Reshaping a minibinder against a pentapeptide repeat protein

The target is a pentapeptide repeat-containing protein from Cyclobacterium: MSGESFQKELFDQINYSESRMTGESYDNCKFTGCDFSNSDLRRIEFIDCLFVNCNFSLTNIADTAFKSVGFEQCKIMGIDFGKCDDFLFAASFTGCNLDYSIFHGKNLKKIKFDHCSLKDVDFSNADLTLAIFDSCDLLAASFFKTILEKADFRTAYNYSFDPENNKVKKAKFSVTGLPGLLSKYNLDVEY

The starting design is a 64-residue minibinder: DSDDDEVLGARLFRKYTNEGNPRFHLIFLIRDADGHRFLLVITIDIDLADNNKPTIRVRIAPLD

Predicted structure:
Amino acid sequence: MSGESFQKELFDQINYSESRMTGESYDNCKFTGCDFSNSDLRRIEFIDCLFVNCNFSLTNIADTAFKSVGFEQCKIMGIDFGKCDDFLFAASFTGCNLDYSIFHGKNLKKIKFDHCSLKDVDFSNADLTLAIFDSCDLLAASFFKTILEKADFRTAYNYSFDPENNKVKKAKFSVTGLPGLLSKYNLDVEY
Amino acid sequence: DSDDDEVLGARLFRKYTNEGNPRFHLIFLIRDADGHRFLLVITIDIDLADNNKPTIRVRIAPLD
Repeated sequence: MSGESFQKELFDQINYSESRMTGESYDNCKFTGCDFSNSDLRRIEFIDCLFVNCNFSLTNIADTAFKSVGFEQCKIMGIDFGKCDDFLFAASFTGCNLDYSIFHGKNLKKIKFDHCSLKDVDFSNADLTLAIFDSCDLLAASFFKTILEKADFRTAYNYSFDPENNKVKKAKFSVTGLPGLLSKYNLDVEY
Repeated sequence: DSDDDEVLGARLFRKYTNEGNPRFHLIFLIRDADGHRFLLVITIDIDLADNNKPTIRVRIAPLD
């Protein structure tokens, strides 16, 4: 039994790295300026929630449910999304720093990353069909055995991966980004 | 000095490079003497095709 359920609440400037969350379910809630860093969110459910200016770095999200959740201007570094609950997982990210995070094996069809830092993020074995990387920094991000059909990289930058190790049918690239698909040849490219 | 910094948490991640080589991130969340927080990230790549040669990178990522 028994964690609390919260609906349509605003949680502002709360330091959850020092205060445990009391709820097990949050529906249509907004979190602004909250600090979840190094906290334990295991088995908490977030439905239709919005996180603005929150810090999730090194948060434990094992079996955490994110169902139609928005992240805006959040620090989400070193988070293993492969450990969260897969049922109805849906998230969007705008202006977030996701560096060192893991999406290994995750279903991310149609996900949107907008103006995000995605440095050293692991997308290996993920399904990114129709995903959008709008103005995202993908330096050292891993795409290995990844489904990228119709994924949109036209405004993304710093990516480097081998198309032959991925499924890239109809993926969209800018011309200036194409050398990132040839990195295995160690070409000397002049612009 | 080293006694003023506090390690608040640590994580070890194993992942793979684009070439399928092992990559490890050892990540520490640290509070410095002024109370500011940062991540210290140690990345180790293992080159399976070159006798398991390690390459090590260190980065600091501020949080505050």

The binder lays four strands across a site that mixes hydrophobic target residues (Leu58, Met77, Tyr100, Ile102) with polar ones (Asp35, Ser37, Asn38, Asp120, Asp122, Ser142). All structures and outcomes here are computed rather than measured, with each substitution judged by how a structure prediction model rates the interface.

What does valine in place of Ala61 do on the binder's fourth strand? Predicted binding is stronger, and valine is carried forward. Both side chains rest against the target's Met77, and the larger one probably covers that hydrophobic surface better. Polar contacts around the target's Asp120 also rearrange, so the cause may not be purely local.

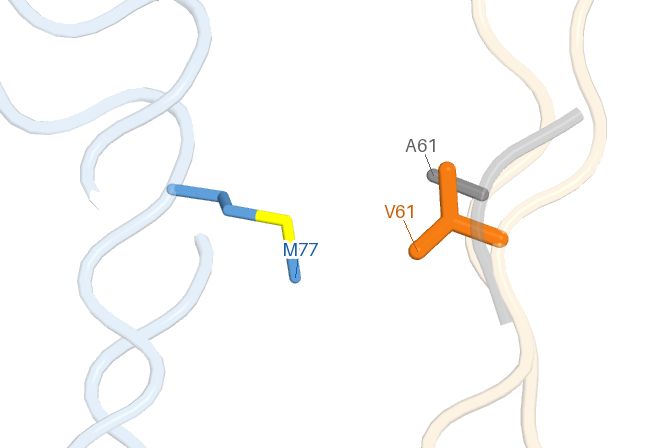
Valine (orange) in place of the binder's Ala61 (gray), with the target's Met77 (blue). Dashes in these pictures mark polar contacts in a single prediction; only those that persist from model to model count as bonds in the text.

How about tyrosine in place of Leu8 on the first strand, with leucine in place of Arg59 on the fourth? The pair scores below the best design so far and is dropped. Tyrosine keeps a backbone hydrogen bond to the target's Asn38 and reaches its Glu18. Leucine escapes the like charge of the target's Lys119, but gives up arginine's salt bridge to Asp99 and hydrogen bond to Tyr100. That loss is a plausible cause, though neither substitution is tested alone.

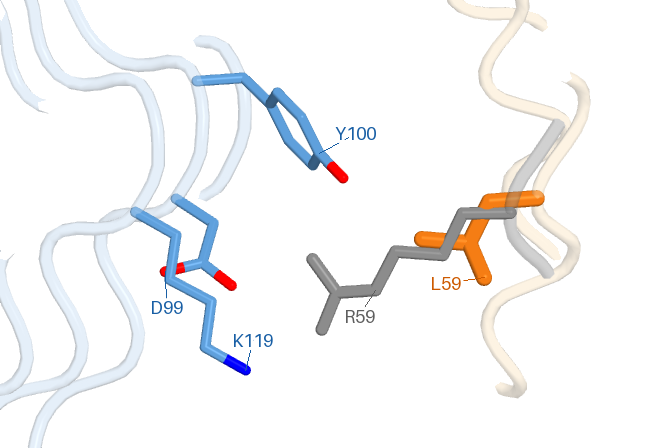
Leucine in place of Arg59, with the target's Asp99, Tyr100 and Lys119.

What follows from phenylalanine in place of Tyr16 on the first strand and glutamate in place of Asn18 in the next loop? Predicted binding is about the same, and neither is kept. Position 16 loses its backbone hydrogen bond to the target's Ser142. Glutamate still meets the target's Ser160 and Phe161 but lacks asparagine's bonds to the backbone of Ala141 and Phe143. The contacts do not explain why this costs so little.

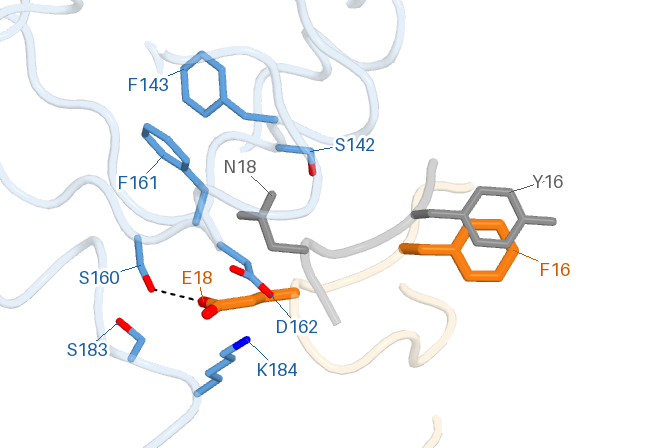
Glutamate in place of Asn18 and phenylalanine in place of Tyr16, with the target's Ser142, Phe143, Ser160, Phe161, Asp162, Ser183 and Lys184.

And tyrosine in place of Leu29 on the second strand, with isoleucine in place of Val41 on the third? This step scores about level with the best design so far, which stands. Tyrosine stays against the target's Asn38 and adds hydrogen bonds to its Glu18 and Ser37, while isoleucine meets its Tyr100 as valine does. The new bonds may merely replace bonds to water.

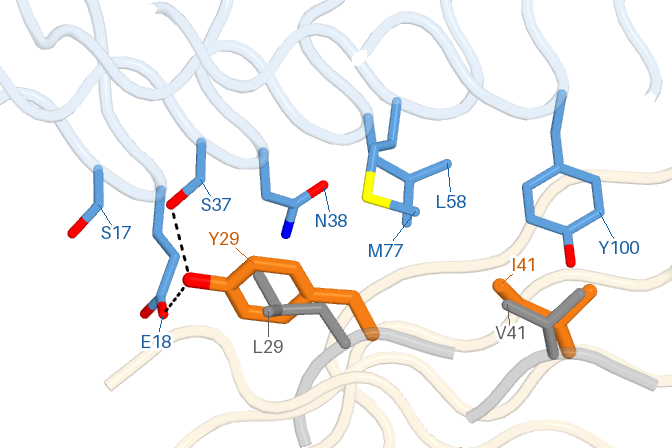
Tyrosine in place of Leu29 and isoleucine in place of Val41, with the target's Ser17, Glu18, Ser37, Asn38, Leu58, Met77 and Tyr100.

What happens with proline in place of Arg37 on the third strand? Predicted binding hardly moves, and arginine stays. Its salt bridge to the target's Asp35 and hydrogen bond to the target's Ser37 vanish without replacement, which suggests that they contribute little.

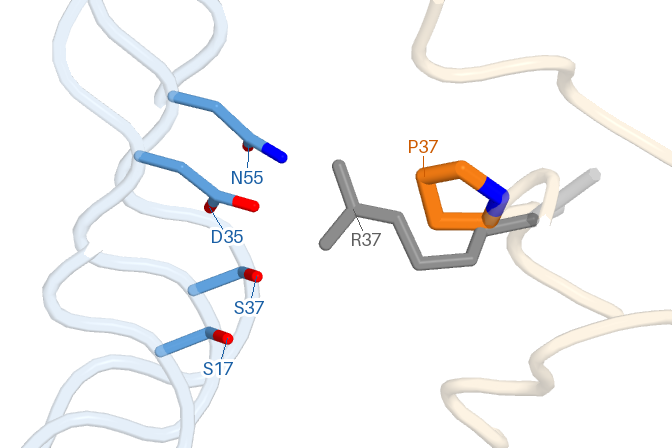
Proline in place of Arg37, with the target's Ser17, Asp35, Ser37 and Asn55.

How does alanine in place of His25 fare on the second strand? It scores about the same and is not adopted. Histidine lies against the target's Tyr100 and Asp120, whereas alanine makes no lasting contact. New contacts elsewhere may compensate, as the binder's Lys15 and Tyr16 now meet the target's Ile102 and His104, respectively.

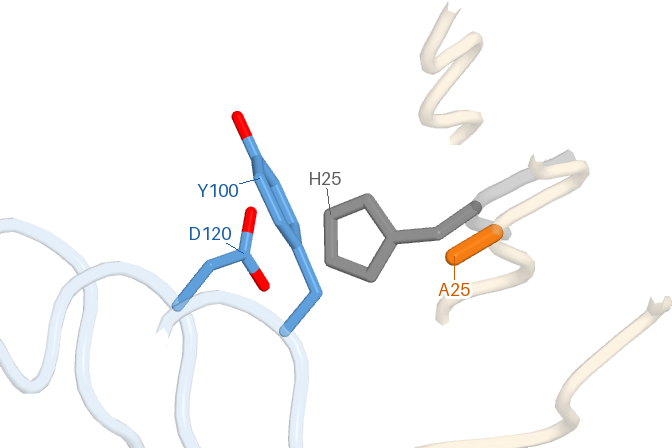
Alanine in place of His25, with the target's Tyr100 and Asp120.

What of histidine in place of Leu63, in the binder's tail? Predicted binding is essentially unchanged, so leucine remains. Histidine keeps the backbone hydrogen bond to the target's Lys75 and adds bonds to its Ser37 and Asn55. Again, extra polar contacts in this region bring no evident gain.

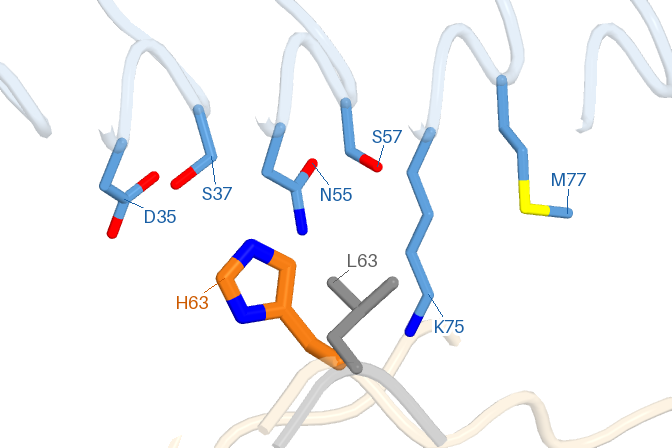
Histidine in place of Leu63, with the target's Asp35, Ser37, Asn55, Ser57, Lys75 and Met77.

Where does aspartate in place of Thr17 on the first strand, with lysine in place of Arg37, leave the design? It scores about level, and neither is retained. Position 17 only grazes the target's Ser142 either way. Lysine, positive like arginine, preserves the links to the target's Asp35 and Ser37 and adds a hydrogen bond to its Ser17, so the chemistry changes little.

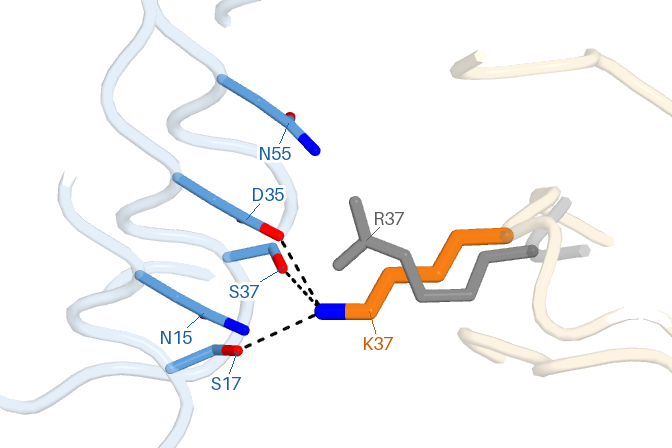
Lysine in place of Arg37, with the target's Asn15, Ser17, Asp35, Ser37 and Asn55.

What comes of alanine in place of Lys15 on the first strand, together with serine in place of Asn18? This is a far better predicted binder, and both are carried forward. Lysine's salt bridge to the target's Asp120 goes, along with its hydrogen bonds, and alanine sits against the target's Ile102 and Asp122. Serine preserves asparagine's bonds to the target backbone at Ala141, Phe143 and Ser160.

Meanwhile the binder's Tyr16 gains a backbone hydrogen bond to the target's Asp122 and contact with its His104. Shorter side chains may let the strand settle closer, although this step cannot divide the credit between them.

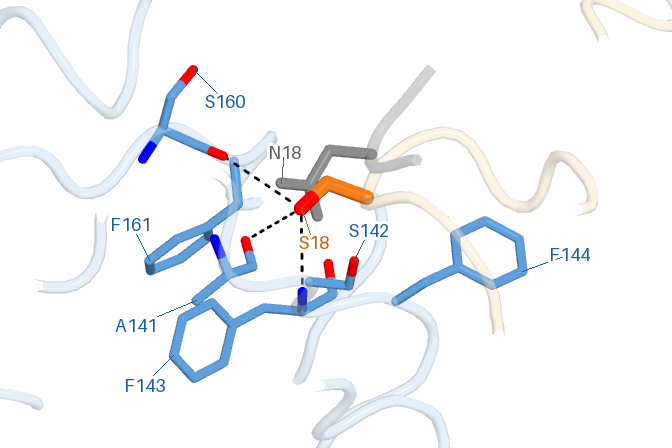
Serine in place of Asn18, with the target's Ala141, Ser142, Phe143, Phe144, Ser160 and Phe161.

How does phenylalanine in place of Arg37 compare? Predicted binding is weaker, and arginine stays. The links to the target's Asp35 and Ser37 disappear, but proline loses them too without penalty, so the contacts alone are no explanation. Perhaps a bulky hydrophobic ring suits this polar patch poorly, or the intervening substitutions matter.

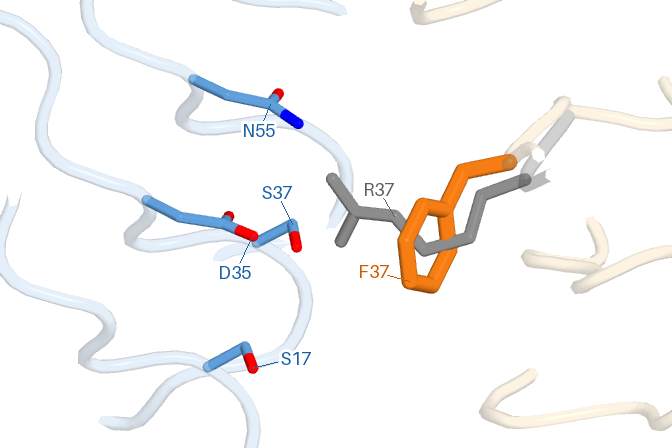
Phenylalanine in place of Arg37, with the target's Ser17, Asp35, Ser37 and Asn55.

What about valine in place of Gly20 on the second strand and aspartate in place of Val41? The pair scores far below the best design so far and is discarded. The model cannot place this binder reliably, leaving no new contacts to interpret. Beforehand, Gly20 just brushes the target's Phe144 and Val41 leans on its Tyr100. Burying a charge against that ring could be costly, and replacing glycine could strain the fold; either or both may be responsible.

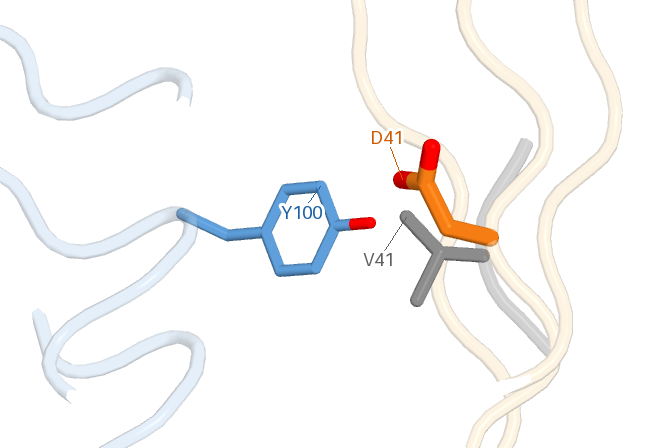
Aspartate in place of Val41, with the target's Tyr100.

What do glutamine in place of Arg11 and leucine in place of Phe13 do on the first strand? Together they make a better predicted binder, and both are kept. Glutamine stays against the target's Leu58, trading arginine's hydrogen bonds to Asn38 and the Leu58 backbone for one to the Gly78 backbone. Leucine retains the target's Gly78 and Ile102 but lets go of Leu58 and Asp80. Smaller residues may fit this stretch more comfortably, though their separate effects are unknown.

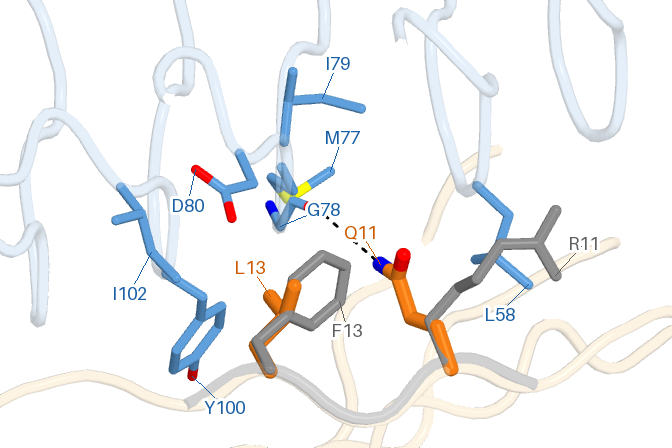
Leucine in place of Phe13 and glutamine in place of Arg11, with the target's Leu58, Met77, Gly78, Ile79, Asp80, Tyr100 and Ile102.

And methionine in place of Leu8? Predicted binding is much the same, so leucine remains. Both residues bond to the target's Asn38 through their own backbone, a contact that should depend little on the side chain.

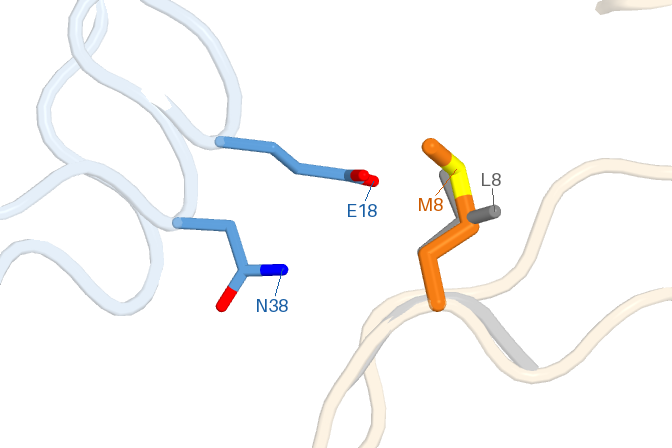
Methionine in place of Leu8, with the target's Glu18 and Asn38.

What results from lysine in place of Ala15, with glutamine in place of His25? The design is a poorer predicted binder and is set aside. Lysine regains its salt bridge to the target's Asp120, and glutamine bonds to that aspartate while losing histidine's contact with the target's Tyr100. The binder's Arg23 and Arg59 lose hydrogen bonds. Since removing histidine alone is neutral in an earlier step, suspicion falls on lysine's length, though glutamine may contribute.

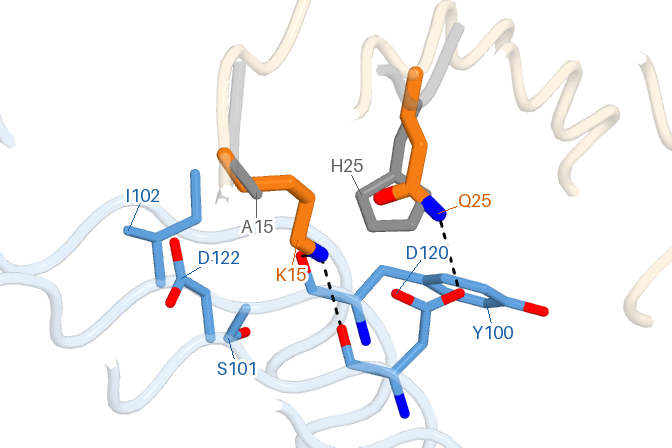
Lysine in place of Ala15 and glutamine in place of His25, with the target's Tyr100, Ser101, Ile102, Asp120 and Asp122.

How does tryptophan in place of Ala15 fare? Predicted binding is far weaker, and alanine stays. Tryptophan touches the same target residues, Ile102 and Asp122, but the binder's Tyr16 loses its contact with the target's His104 and its backbone bond to Asp122. New backbone bonds from binder positions 17 and 18 to the target's Ser142 suggest that the large ring shifts the strand.

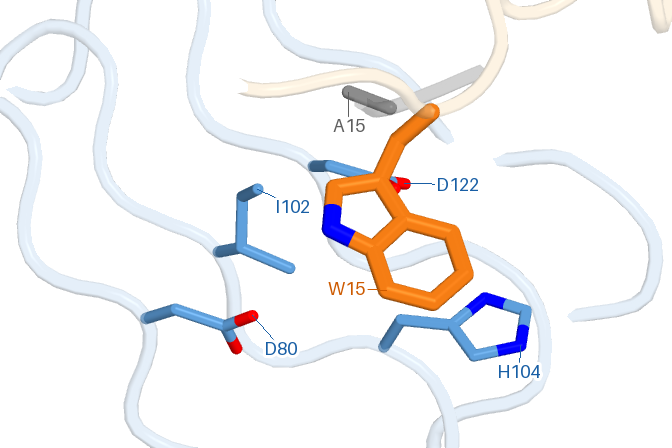
Tryptophan in place of Ala15, with the target's Asp80, Ile102, His104 and Asp122.

The best design overall, a far better predicted binder than the start, carries Gln11, Leu13, Ala15, Ser18 and Val61: DSDDDEVLGAQLLRAYTSEGNPRFHLIFLIRDADGHRFLLVITIDIDLADNNKPTIRVRIVPLD

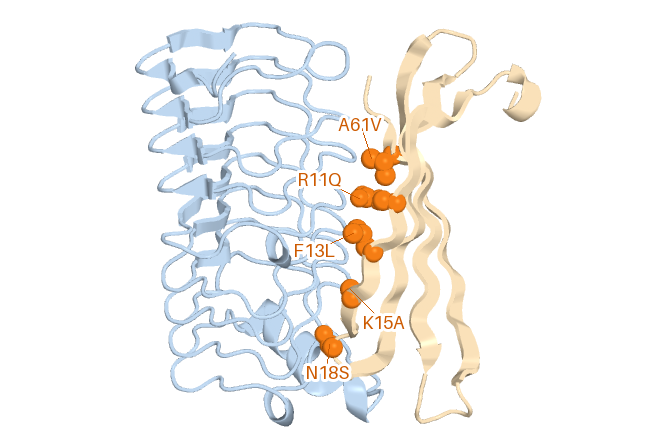
The final complex, with the target pale blue, the binder pale orange and side chains that differ from the start as orange spheres.

So what does this target want from a binder? The predictions favor a first strand that lies close, with a small residue at 15 against the target's Ile102 and Asp122, and the backbone of binder position 16 bonded to the target's Asp122 and Ser142. They favor glutamine at 11, a medium hydrophobic residue at 13 and a short hydrogen bonding residue at 18, though the evidence for each comes from paired substitutions.

Across the other strands, they favor valine at 61 against the target's Met77, and are consistent with a branched hydrophobic residue at 41 and arginine at 59, both meeting the target's Tyr100. Extra hydrogen bonds around the target's Ser37 earn little. The predictions argue against bulk at binder position 15, phenylalanine at 37, and the pairing of valine at 20 with aspartate at 41.